The target is a DUF6966 domain-containing protein from the Telluria group: MQENVQTVLLEMASLLRAYYDTDWGKAYEKLANYIVVSPDETARRILASYGGMGSINDVVLTSAGRPLIEENNRFDLLRSQLKRLCLNSLNGPSIS

The starting nanobody, numbered sequentially like the target: QVQLQESGGGLVQAGGSLRLSCAASGNISSLSNMGWYRQAPGKEREFVAGIAWFGAKNYADSVKGRFTISRDNAKNTVYLQMNSLKPEDTAVYYCAVTVFVLSGGGRFRDYWGQGTQVTVSS

Folding the sequences together gives this model.
Amino acid sequence: MQENVQTVLLEMASLLRAYYDTDWGKAYEKLANYIVVSPDETARRILASYGGMGSINDVVLTSAGRPLIEENNRFDLLRSQLKRLCLNSLNGPSIS
Amino acid sequence: QVQLQESGGGLVQAGGSLRLSCAASGNISSLSNMGWYRQAPGKEREFVAGIAWFGAKNYADSVKGRFTISRDNAKNTVYLQMNSLKPEDTAVYYCAVTVFVLSGGGRFRDYWGQGTQVTVSS
């Protein structure tokens, strides 16, 4: 069964809201809504959030000022899966 | 192509303030992430502050509470307001813009400014 990009975004948004930053979480929730109606444009927007220092790649989940181990391990997997799914979607089979 | 022009550097006494500006010219995607990096003599370039295309911000721990990043999308300009400056903030400050480019299977393109010197005297 192919992983749903929307499901991955919503889980990441929940972790971001809980353990990182509300603005990041709200942004990923909006992306989860847009991926259903505008998948190619939204995949480009998701991938744009991976660029440069201070991007999604630099997120560390914390609670009470301490990094969380299991939540960060899960987030690392989701972050890698999301990037792969978006690249595959944009580079996947085309009719042309 | 994107070209970046920093301004606002200079010499300032400790405790003082400076505001750096970086104007991007050329066709810059609205999905650009912008940031500031710095390099002191004999040290590696380090991240200072970043602002994502959707407006969320990140700061290096050494500058949190003293520096504020912002952007004006209408002017394609990123700013760094630096307050409570310390001698250890002395460095060349570089503006950077990162965009995602789909061609070639997807990659990131980094654009760098020439740098502006900030010197904080004690």

All structures here, and all gains, losses and ties, were computed rather than measured.

The first step combined L31N/N58D/T98G. In the starting nanobody, L31 in CDR1 rested against target R45 and A48, N58 in CDR2 hydrogen-bonded to target Y20 and touched G54, and T98 in CDR3 lay against target G51 and G52. Predicted affinity came out far behind that of the parent sequence, the best design so far, which only an improvement could replace. No reliable pose emerged, and the blame could not be divided among the mutations.

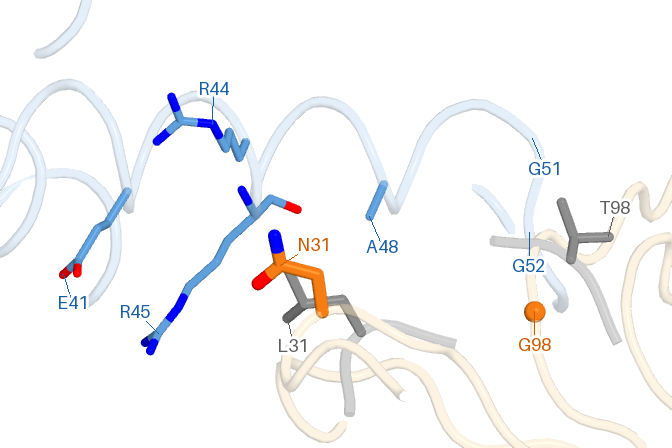
L31N and T98G near target E41, R44, R45, A48, G51 and G52, with old side chains gray, new ones orange and target residues blue. Dashes in these pictures mark polar contacts in a single prediction; some don't hold up in repeat predictions, and the text doesn't count them.

Next, N58Y put an aromatic ring in place of the asparagine that bonded to target Y20. The computed change in binding was a large decrease. The variant could not be placed with confidence, so perhaps the bulkier side chain fitted poorly in this sequence.

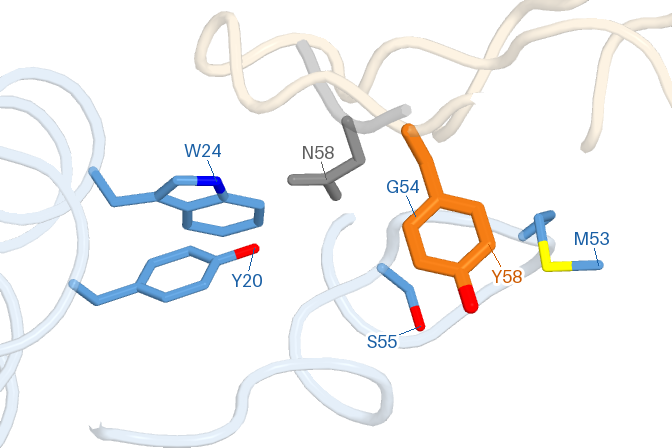
N58Y with target Y20, W24, M53, G54 and S55.

F108Y added a hydroxyl to a CDR3 ring lying against target L47, Y50 and G51. Modelling suggested that this left affinity higher than before, and the mutation joined the parent sequence. Y108 kept those contacts and gained a hydrogen bond to the backbone of target L47. The likely benefit was a polar anchor added without giving up aromatic packing, although binder F100 lost touch with target A48.

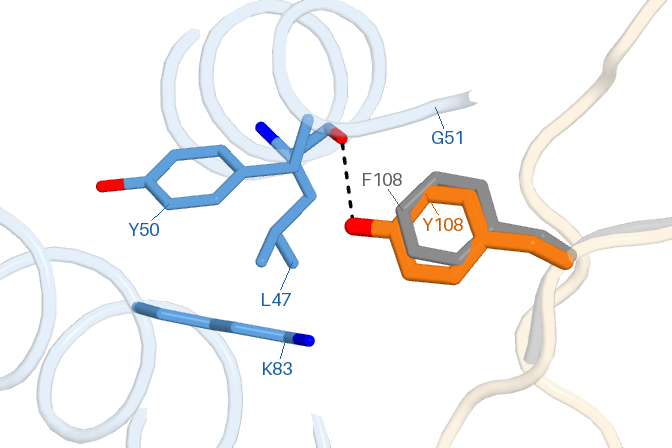
F108Y with target L47, Y50, G51 and K83.

F54Y made the same substitution in CDR2, where the phenylalanine met target W24, A27 and S49. Against the new parent sequence, predicted affinity fell far behind. There was no dependable pose to inspect, but a hydroxyl can be costly when buried without a partner.

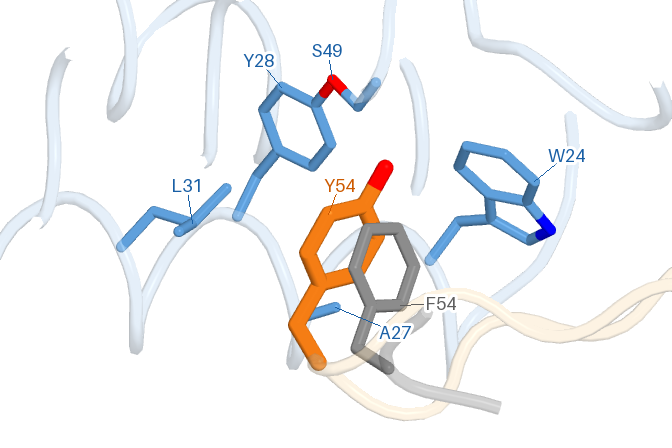
F54Y with target W24, A27, Y28, L31 and S49.

N58Y was then tried with Y108 in place. Here N58 hydrogen-bonded to both target Y20 and the backbone of G54. The prediction was a steep drop in binding, with no trustworthy pose. Nothing in this background appeared to compensate for replacing the small polar side chain.

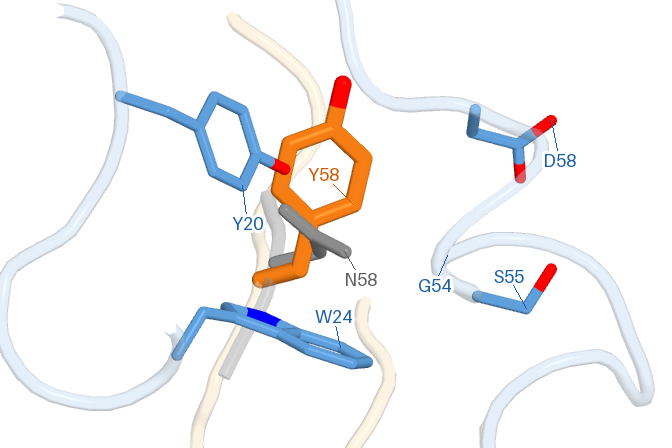
N58Y with target Y20, W24, G54, S55 and D58.

F100K replaced a CDR3 ring that sat against target L47 and L87. The model put affinity far lower than before and found no convincing pose. A charged lysine was probably a poor partner for these leucines.

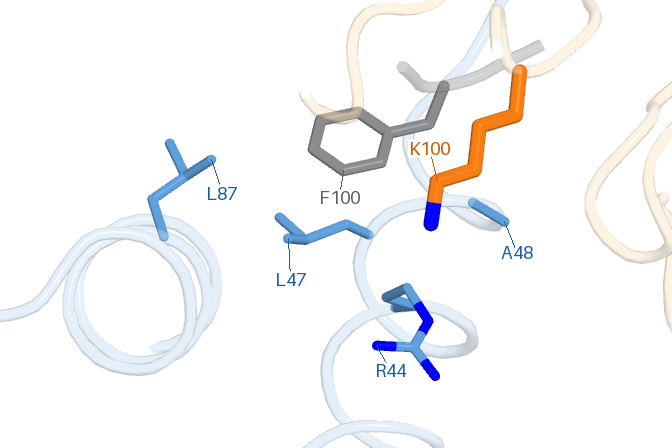
F100K laid onto the earlier design's pose, with target R44, L47, A48 and L87.

G106L gave a side chain to a CDR3 glycine that only grazed target L87. The variant trailed the parent sequence in predicted affinity. L106 reached target K83 and L87, but binder F100 traded target L87 for A48, G105 lost its bond to target N91, and Y108 lost its packing against target L47. The new contacts seem to have come at the expense of the loop's overall fit.

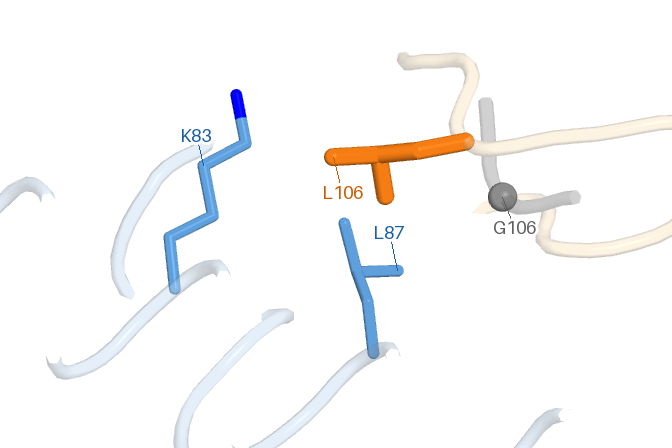
G106L with target K83 and L87.

A52D introduced a negative charge where a CDR2 alanine touched target W24. Computed binding decreased sharply. D52 lost the tryptophan and merely brushed target S49. Some new contacts formed nearby, but binder N33 and W53 lost their bonds to the backbone of target A48 and R45, respectively. A carboxylate, which is costly to remove from water, probably did not suit this aromatic surface.

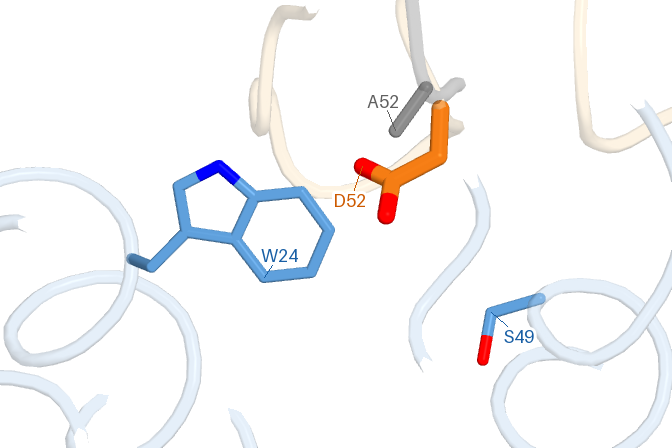
A52D with target W24 and S49.

G105N changed the CDR3 glycine whose backbone hydrogen-bonded to target N91. Modelling left affinity lower than before. The bond disappeared, and N105 only skimmed target L87 and N91. Glycine may allow a loop shape that other residues adopt less easily.

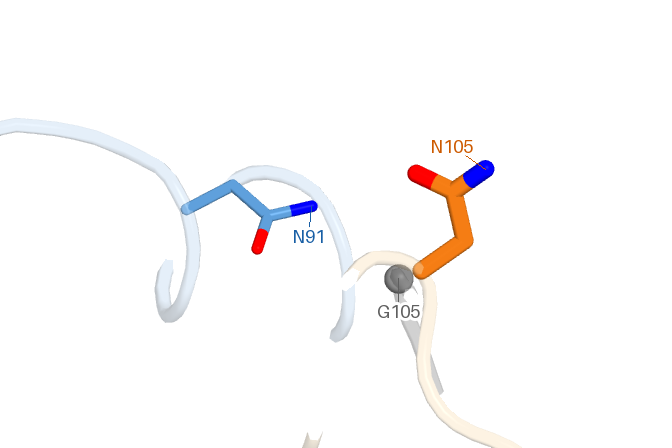
G105N with target N91.

A56V enlarged a CDR2 alanine lying against target D23 and W24. Predicted affinity came out behind that of the parent sequence. V56 kept only W24, and binder N58 gained contact with that tryptophan while A52 lost it. The bond from G105 to target N91 and the packing of Y108 against target L47 also went. The branched side chain may have nudged the nanobody out of its seat.

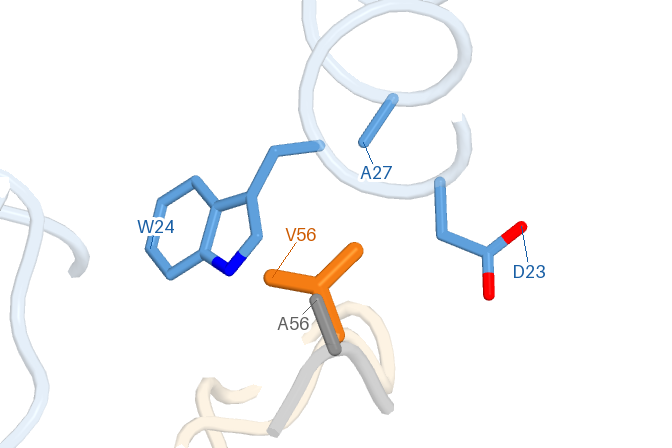
A56V with target D23, W24 and A27.

The next step combined G35A/A52Q/R107Y. A52 touched target W24, while G35 in CDR1 and R107 in CDR3 had no lasting contact with the target. The computed change in binding was an increase, and all three mutations entered the parent sequence. Q52 still lay against W24, A35 and Y107 made no consistent target contact, and N58 lost its bond to the backbone of target G54. These contacts did not explain the gain, and no single mutation could be credited.

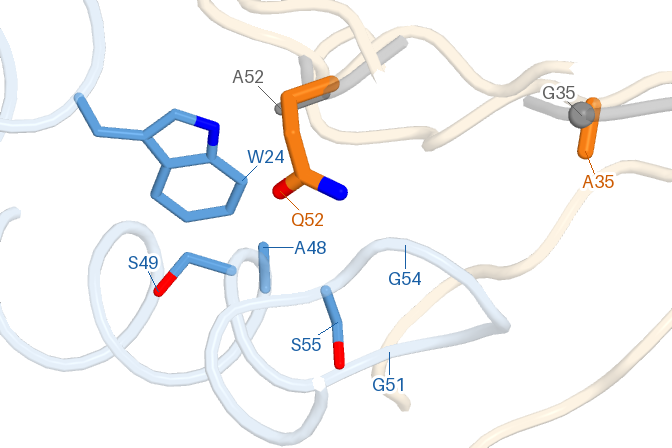
A52Q and G35A with target W24, A48, S49, G51, G54 and S55.

F100L swapped the ring beside target L47 and L87 for a smaller hydrophobic side chain. The model left affinity about where it was, so the parent sequence kept F100. L100 held on to L47 but not L87, and binder L102 picked up target R44. Staying nonpolar seemed to be enough, even though G105 lost its bond to target N91 and Y108 its packing against L47. Those losses alone were therefore unlikely to explain the earlier setbacks.

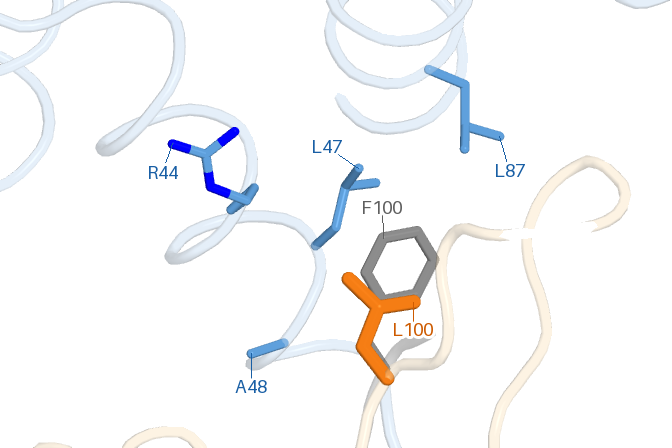
F100L with target R44, L47, A48 and L87.

N33L removed a CDR1 amide that hydrogen-bonded to the backbone of target A48 and G51. In predicted affinity, it finished far behind the parent sequence. The nanobody took a different pose, with L33 against target V60, T62 and P67. A leucine side chain cannot make those bonds, which probably helped set the original orientation.

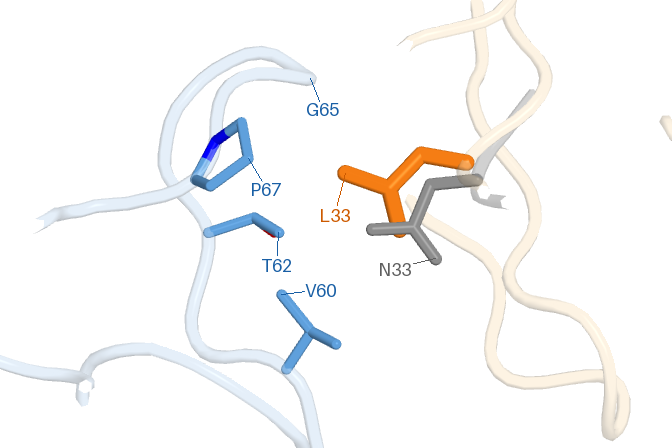
N33L with target V60, T62, G65 and P67, the old binder laid onto the new pose.

L31T/F54Y/G105A altered all three loops. Binder L31 had touched target R45 and A48, F54 had met target W24 and A27, and G105 had bonded to target N91. The computed result was a large loss of binding. T31 and A105 made only glancing contact with target A48 and L87, respectively, while Y54 left W24 and lay against target A27, Y28, L31 and S49. F54Y was a suspect, having fared badly alone, but any of the three could have contributed.

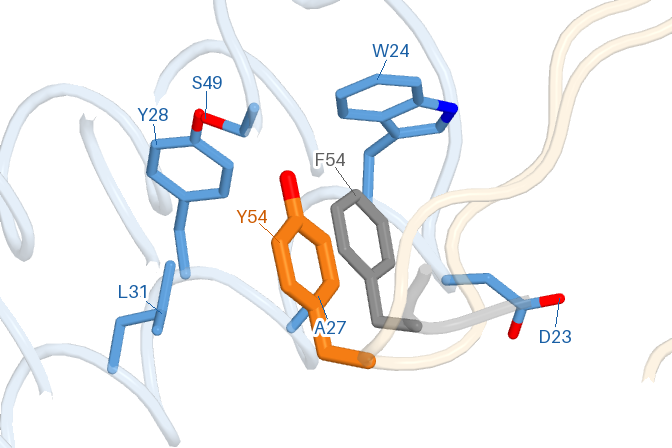
F54Y with target D23, W24, A27, Y28, L31 and S49.

W53S shrank a CDR2 tryptophan that covered target L31, R45 and A48 and hydrogen-bonded to the R45 backbone. Modelled affinity ended up lower than before. S53 scarcely reached R45, binder L31 lost target A48, and G105 lost its bond to target N91. Binder F54 gained target Y28 and L31, apparently too little to replace the broad indole ring.

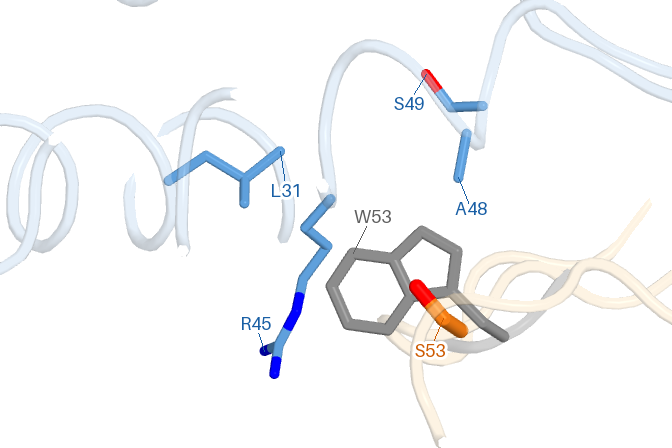
W53S with target L31, R45, A48 and S49.

N58Y returned, now on the parent sequence carrying G35A/A52Q/R107Y/F108Y, where N58 bonded to target Y20 and touched G54. Predicted affinity came out ahead, and the mutation was kept. Y58 lay against G54 without the Y20 bond, so its contacts offered no clear reason. The same mutation had failed badly before G35A/A52Q/R107Y arrived, which suggests that something in that trio helped accommodate the ring.

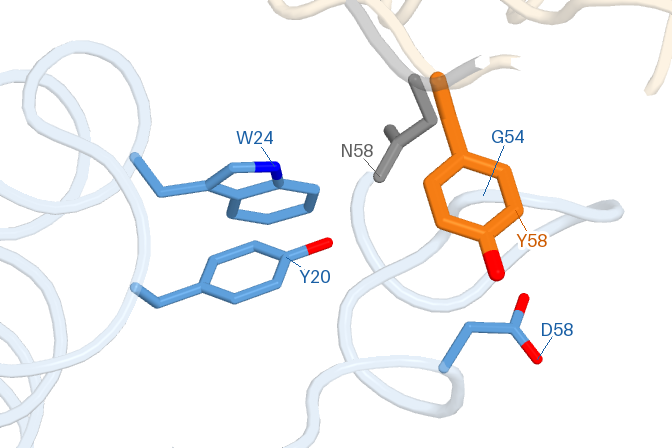
N58Y with target Y20, W24, G54 and D58.

F100Y added a hydroxyl to the ring touching target L47 and L87. The predicted effect was a decrease in binding, and F100 stayed. Y100 kept only L47. Leucine had also lost L87 with no clear penalty, so the added polarity or length was the likelier problem.

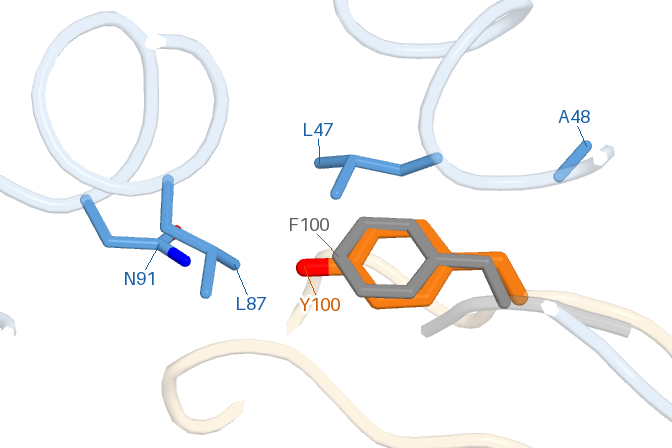
F100Y with target L47, A48, L87 and N91.

The best design overall carried G35A/A52Q/N58Y/R107Y/F108Y and was predicted to bind far better than the start, with a confidently modelled interface: QVQLQESGGGLVQAGGSLRLSCAASGNISSLSNMAWYRQAPGKEREFVAGIQWFGAKYYADSVKGRFTISRDNAKNTVYLQMNSLKPEDTAVYYCAVTVFVLSGGGYYRDYWGQGTQVTVSS

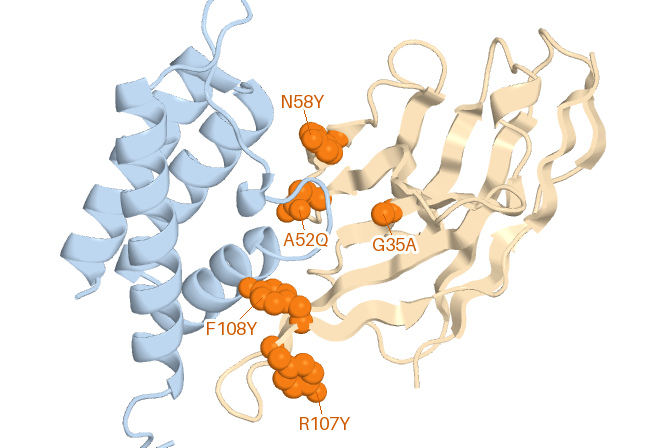
The whole final complex, with the target pale blue, the binder pale orange and side chains that differ from the start shown as orange spheres.

For this target, the predictions favored a binder that gripped the stretch from R45 to G52 through both packing and hydrogen bonds to its backbone. The binder's N33 amide, large W53 ring and Y108 supplied the bonds, with L31 and T98 packed alongside. On the hydrophobic surfaces, they favored binder F54 against target W24 and A27, and phenylalanine or leucine at binder position 100 against target L47. Binder L102 also met target L90, though it was never varied.

Elsewhere on the binder, the predictions preferred a small alanine at 56, glycines at 105 and 106, and an uncharged residue at 52. Tyrosine at 58 was favored only once A35, Q52 and Y107 were present, so a rejected mutation can deserve another try in a new background. The changes they argued against were aspartate at 52, lysine at 100, a hydroxyl on the rings at 54 or 100, a small residue at 53 and a nonpolar replacement for N33.